User: The target is the ligand-binding domain protein of an AsnC/Lrp transcription regulator from Chloroflexota: MGTRVYILIETTVGKTTEVAQALESLKMITSVDTVTGPYNIIGIAEAESLASIGDLISEGMHRIPGIEKTITCLSVSN

The starting design is an 87-residue minibinder: SELTLHAKINLKGKTIEGVSEPHDSEDPGREFFLVEVELDDKIYLFIFEYDEKTGEIKKWAFEADANGHHFEQVSEDDYDVEAEIEN

Here is the predicted structure of the unmutated complex.
């Protein structure tokens, strides 16, 4: 019950591990995986509402050096 | 935005049709779409990047376990995707 989003993150070269560790400390983040491809990290955030996820992640992610681009995708279970 | 992505995905011998509206991004002039598929106790994310100026669609796939953990990129040899954008 609740809202899940996937967060796709492109990091600065050489910063992926540091960014992943910092993301794991944010509230509502339930998973952080390092991947290959056009993005370096896929994170999952879960909370009771999308607004809660957006507010907390946006504030917390602003403080993480090494993030180049983020894309937030709402999970729609079918 | 009025854009909608329609995808026809062939994965593990199955044909899956997905529809996605754009997702929030920090990249002006590009739209991002996601089709989420559950198959064989795994979750697949098909990600599409659409360049509004050129009409180019780039695509990638990731798979994870049923809980959405342990994502890995899926090889392009393991699926086929046809995607188009509608207004």
């Amino acid at each position: 019950m609740g809202t899940r989003v996937y967060i796709l993150i492109e990091t600065t070269v050489g910063k992926t591990t540091e960014v992943a560790q910092a993301l794991e400390s944010l509230k509502m983040i339930t998973s952080v995986d390092t991947v290959t491809g056009p993005y370096n990290i896929i994170g999952i955030a879960e909370a009771e509402s999308l607004a809660s996820i957006g507010d907390l992640i946006s504030e917390g992610m602003h403080r993480i050096p090494g993030i180049e681009k983020t894309i937030t995708c709402l999970s729609v279970s079918n | 935005s009025e854009l909608t992505l329609h995808a026809k995905i062939n994965l593990k011998g199955k044909t899956i049709e997905g529809v996605s509206e754009p997702h929030d991004s920090e990249d002006p002039g590009r739209e991002f779409f996601l089709v989420e598929v559950e198959l064989d106790d795994k979750i697949y994310l098909f990600i599409f990047e659409y360049d509004e100026k050129t009409g180019e669609i780039k695509k990638w796939a990731f798979e994870a376990d049923a809980n959405g953990h342990h994502f890995e990129q899926v090889s392009e040899d393991d699926y086929d995707v046809e995607a188009e954008i509608e207004n």

Where do they meet?

Reply: The site is mostly strands, including target Tyr6, Leu8, Ile42, Ile71 and Cys73, with polar residues and loops alongside. Every structure here is a prediction, and every outcome is inferred from those structures without measurement. I mark target residues as such; the rest belong to the binder. The template is the best design so far.

User: Do Glu26Asn and Lys67 in place of Asn67, written Asn67Lys, make this a better binder?

Reply: Yes, they are predicted to, and this candidate becomes the template. In a binder loop, Glu26 only grazes target Lys69 and Thr70, while Asn26 rests against that lysine and hydrogen-bonds to the threonine's backbone. Position 67 keeps its backbone bond to target Arg4. The contacts point to Asn26, though the mutations are not separated.

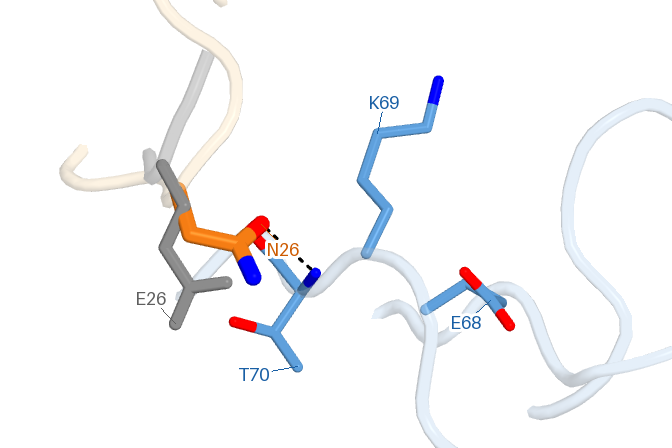
Glu26Asn, with the old side chain gray, the new one orange, and target Glu68, Lys69 and Thr70 blue. These views use one predicted model apiece and draw its polar contacts as dashes; the text follows the consensus of the predictions, so the two can differ.

User: Do Asn26Gln and Leu45Tyr render the binder less effective?

Reply: Yes, far less effective in the prediction. In the template, Asn26 bonds to target Thr70 and strand residue Leu45 meets target Tyr6. Both replacements are larger and might not fit, but the candidate cannot be placed reliably on the target, so the cause is unclear.

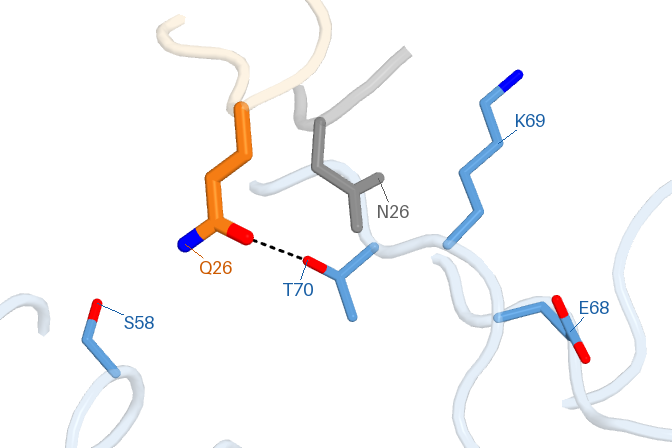
Asn26Gln with target Glu68, Lys69 and Thr70.

User: Suppose someone swaps in Phe32Pro and His69Gly. Is that an upgrade?

Reply: No, a large predicted downgrade. Pro32 still touches target Ile71 and adds target Cys73, while loop position 69 stays marginal. Despite some new packing elsewhere, His23 leaves target Cys73 and Asp27 loses its salt bridge to target Lys69. Proline lacks a backbone NH and may distort its strand.

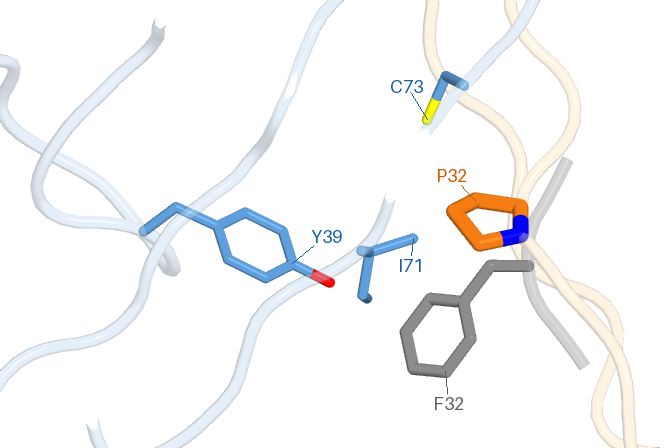
Phe32Pro with target Tyr39, Ile71 and Cys73.

User: Would you keep or drop the candidate with Glu49Asp and Phe62Asn?

Reply: Drop it; predicted binding suffers badly. Strand residue Phe62 covers target Val35 and Ile42, whereas Asn62 reaches only the isoleucine. The shorter Asp49 also gives up a faint contact with target Tyr39. A small polar amide is probably poor cover for that hydrophobic patch.

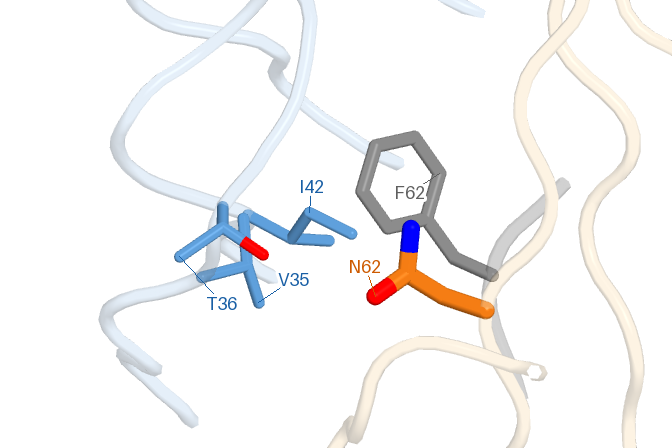
Phe62Asn with target Val35, Thr36 and Ile42.

User: Relative to the template, do Leu34Val and Glu36Pro give a tighter or a looser binder?

Reply: Much looser, as modelled. Val34 still meets target Cys73. On the same strand, Glu36 hydrogen-bonds to target Tyr6, Ser75, Ser77 and the backbone of target Val76, but Pro36 merely brushes that valine. Losing this polar network is the likely cost.

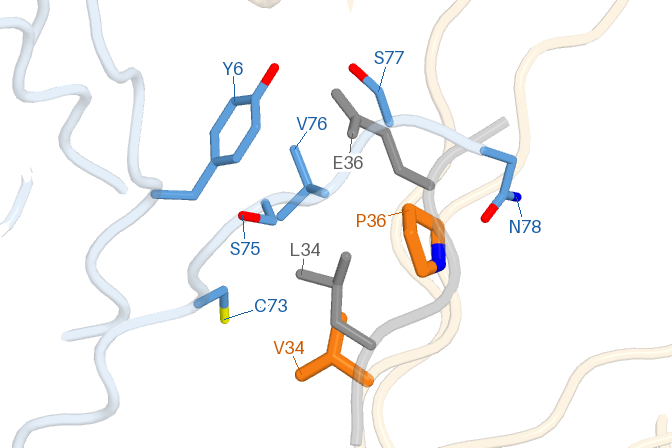
Glu36Pro and Leu34Val with target Tyr6, Cys73, Ser75, Val76 and Ser77.

User: Do Asp27Glu and Phe71Leu make it a better binder?

Reply: No, a far worse one by prediction. Glu27 preserves the salt bridge to target Lys69. In its loop, Leu71 retains target Asp33, Ile42 and Ile44 but loses the phenylalanine's contact with target Tyr6, and neighbouring His70 loses its backbone bond to target Asp33. Leucine may be too small to span this surface.

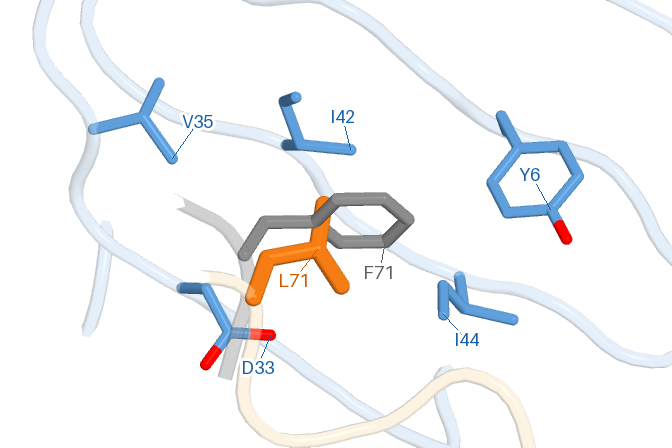
Phe71Leu with target Tyr6, Asp33, Ile42 and Ile44.

User: Do Ser25Asp and Leu45Phe leave the binder less effective?

Reply: Yes, computed binding falls sharply. Loop residue Ser25 sits against target Ile71, which the charged Asp25 hardly reaches. Phe45 keeps the leucine's contact with target Tyr6, but Glu36 loses its hold on that tyrosine, and Phe71 its backbone bond to target Asp33. The added ring may crowd its neighbours.

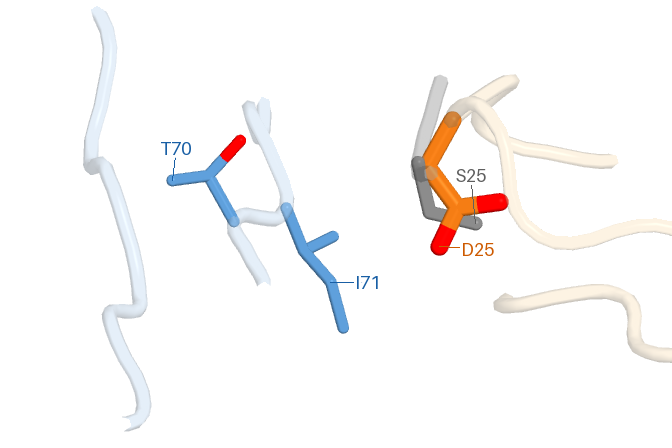
Ser25Asp with target Thr70 and Ile71.

User: Would swapping in Glu36Gln and Glu38Leu be an upgrade?

Reply: No, a predicted downgrade. Gln36 keeps hydrogen bonds to target Tyr6 and Ser75 but loses those to target Val76 and Ser77. Leu38 drops a glancing contact with target Ser77, while His23 gains target Leu74. A carboxylate at 36 seems to suit this cluster of hydrogen-bond donors better than an amide.

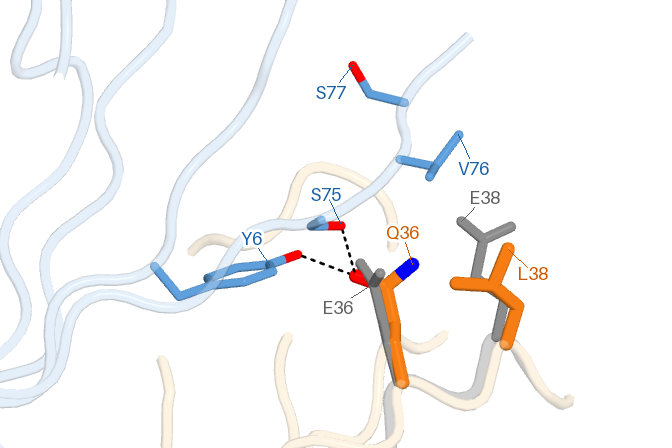
Glu36Gln and Glu38Leu with target Tyr6, Ser75, Val76 and Ser77.

User: Would you keep or drop Ile47Val with His69Gln?

Reply: Either way; predicted binding hardly shifts, and the template stays. Strand residue Val47 holds target Leu8, as isoleucine does, and adds target Tyr39. Position 69 remains at the fringe. Trimming one methyl group and changing a peripheral residue appear tolerated, though the added contacts bring no clear benefit.

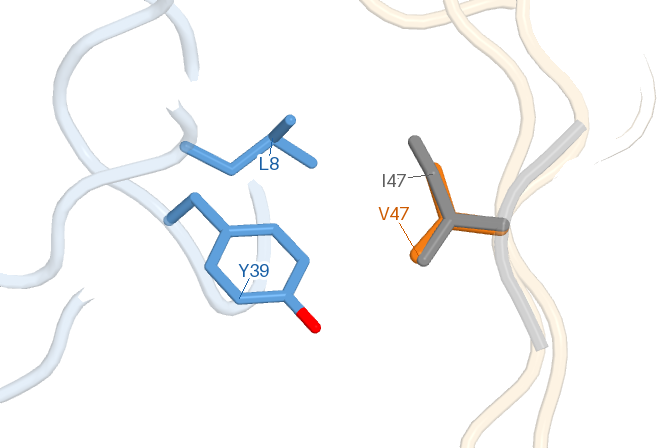
Ile47Val with target Leu8 and Tyr39.

User: Is the candidate with Trp60Met and Phe62Ile tighter or looser than the template?

Reply: Far looser in the model. Met60 still lies against target Pro38, but Ile62 keeps only target Ile42 and loses target Val35. Phe71 also loses its backbone bond to target Asp33. Asn62 misses the same valine, which suggests that position 62 needs reach as well as hydrophobicity.

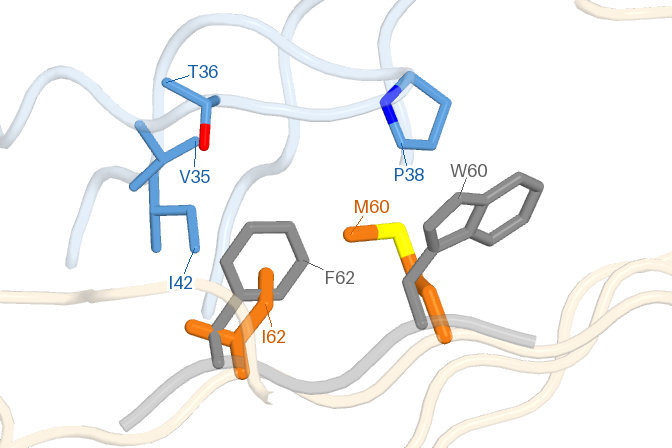
Phe62Ile and Trp60Met with target Val35, Pro38 and Ile42.

User: Do His23Asn and Leu45Phe make a better binder?

Reply: No, a much worse one is predicted. Loop position 23 still meets target Cys73 and position 45 still meets target Tyr6, so the direct contacts explain little. Both Phe45 candidates lose the backbone bond between Phe71 and target Asp33, which casts suspicion on bulk at 45.

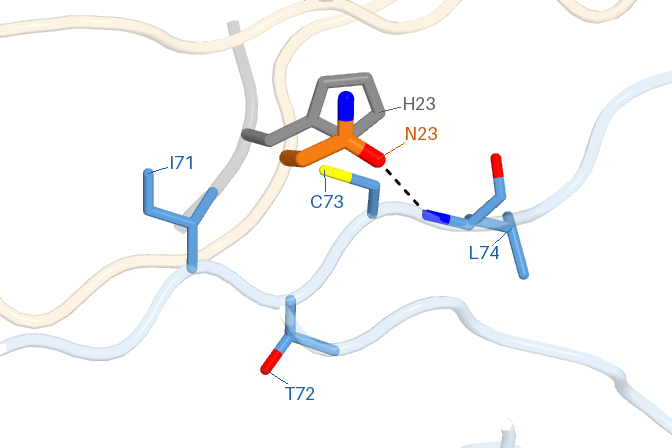
His23Asn with target Ile71, Thr72, Cys73 and Leu74.

User: Do Lys58Ser and Trp60His render the binder less effective?

Reply: No, more effective by prediction, and both join the template. Position 58 has no lasting target contact before or after, and His60 takes over the tryptophan's contact with target Pro38. Ile47 and Phe62 gain target Tyr39, and Asn26 bonds to the backbone of target Glu68. The smaller ring may let the strands settle closer, but the Ile47Val candidate gains the same contacts without benefit, so this explanation is incomplete.

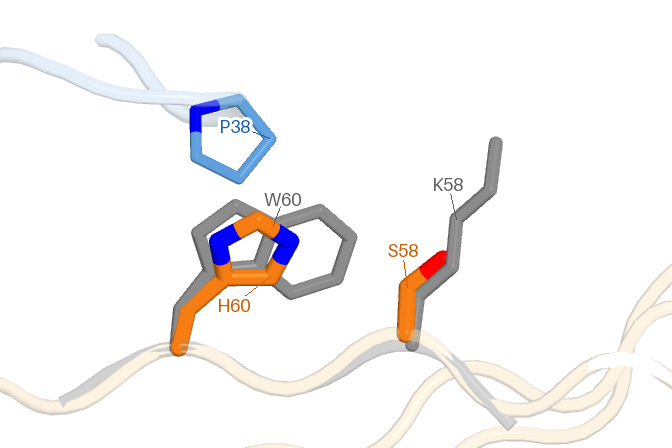
Trp60His and Lys58Ser with target Pro38.

User: Suppose His23Ile and Asp27Glu go in. Is that an upgrade?

Reply: No, a steep computed downgrade. Ile23 touches target Ile71 as well as target Cys73, and Glu27 keeps the salt bridge. However, Ser25 loses target Ile71, Asn26 loses target Glu68, and Ile47 loses target Tyr39. The branched isoleucine or the longer acid may shift the loop.

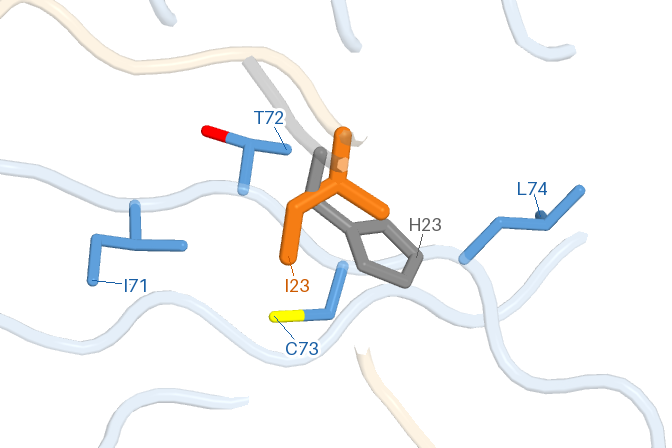
His23Ile with target Ile71, Thr72, Cys73 and Leu74.

User: Keep or drop Phe32Tyr with Glu36Met?

Reply: Drop it; modelled binding suffers greatly. Tyr32 stays on target Ile71 and adds a hydrogen bond to target Lys69. Met36 touches target Tyr6 but makes none of the glutamate's hydrogen bonds, and Leu45 loses that tyrosine. The missing network probably outweighs the new bond.

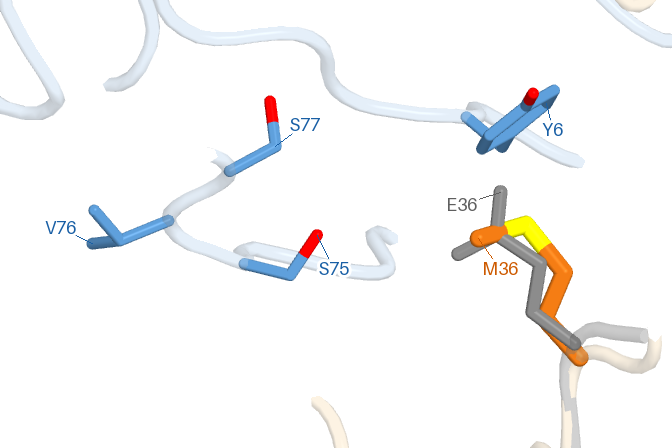
Glu36Met with target Tyr6, Ser75, Val76 and Ser77.

User: With Asp24Phe and Lys67Glu, is binding tighter or looser than the template's?

Reply: It is expected to be looser. Both loop positions keep their backbone bonds, 24 to target Thr72 and 67 to target Arg4, while Asn26 loses its bond to target Glu68. Neither new side chain gains packing or a salt bridge, but the contacts do not clearly explain the decline.

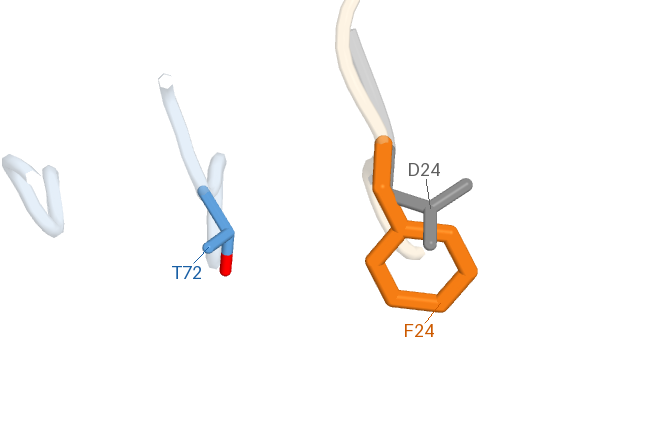
Asp24Phe with target Thr72.

User: Do His23Ser and Phe32Tyr make this a better binder?

Reply: Yes, a far better one in the prediction, and it becomes the template. Ser23 keeps target Cys73, Tyr32 keeps target Ile71 while hydrogen-bonding to target Lys69, and Leu34 gains target Tyr6. Tyrosine's hydroxyl may pay off now that Glu36 is intact, and serine may ease the loop's fit. Neither mutation can take sole credit.

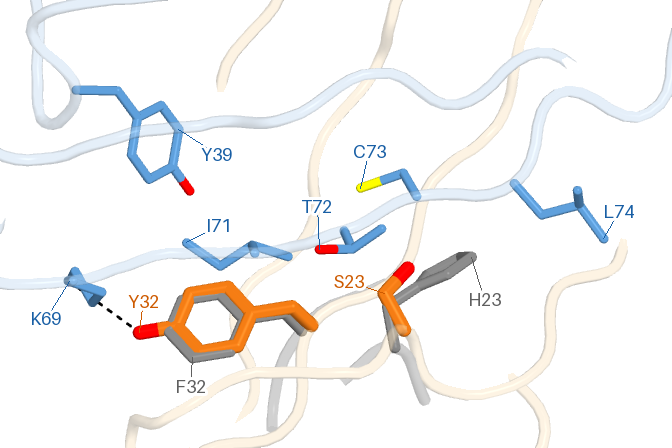
His23Ser and Phe32Tyr with target Lys69, Ile71 and Cys73.

User: Do Leu45Gln and Gln73Leu make the binder less effective?

Reply: Yes, less effective as computed. Gln45 still meets target Tyr6, though with a more polar side chain. In its loop, Leu73 trades a hydrogen bond to target Thr36 for packing against target Thr36 and Gly37. Arg30 also comes near target Lys69, another positive charge. Any of these could contribute.

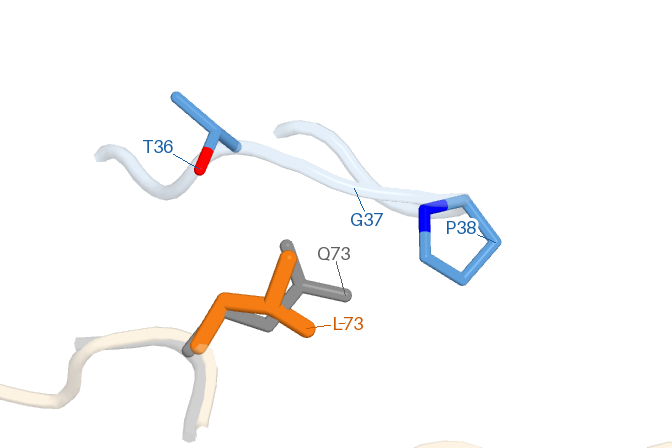
Gln73Leu with target Thr36, Gly37 and Pro38.

User: Which design comes out best overall?

Reply: The one carrying His23Ser, Glu26Asn, Phe32Tyr, Lys58Ser, Trp60His and Asn67Lys: SELTLHAKINLKGKTIEGVSEPSDSNDPGREYFLVEVELDDKIYLFIFEYDEKTGEISKHAFEADAKGHHFEQVSEDDYDVEAEIEN

It is predicted to bind far better than the start, with a confidently modelled interface.

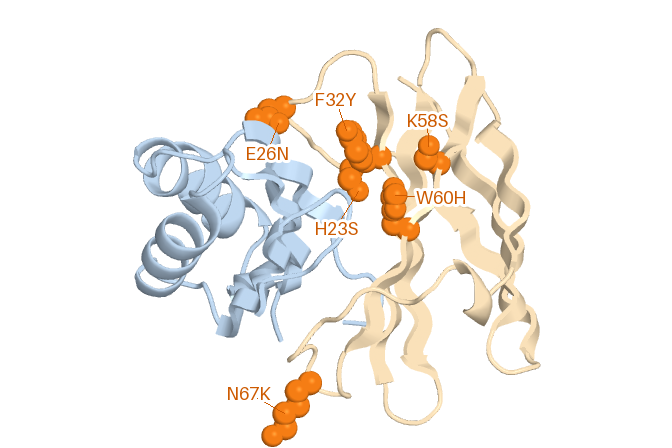
The final complex, with the target pale blue, the binder pale orange, and side chains that differ from the start as orange spheres.

User: What does this target want from a binder?

Reply: The predictions favor a hydrophobic centre with well-placed polar groups around it, although paired mutations make each preference an inference. In the centre, they favor Phe62 across target Val35, Tyr39 and Ile42, Phe71 against target Tyr6 and Ile42, and moderately sized aliphatic residues at 34, 45 and 47. Histidine at 60 is enough for target Pro38.

Around it, they favor Glu36 bonding to target Tyr6, Ser75 and Val76, and possibly Gln73 bonding to target Thr36. Small polar residues from Ser23 to Asp27 follow the target strand from Glu68 to Cys73, with Asn26 bonding to its backbone, and Asp27 and Tyr32 engaging target Lys69.

They disfavor replacing Glu36, shrinking Phe62 or Phe71, putting proline in the contacting strand, placing an aromatic or polar residue at 45, and lengthening the side chains at 26 or 27.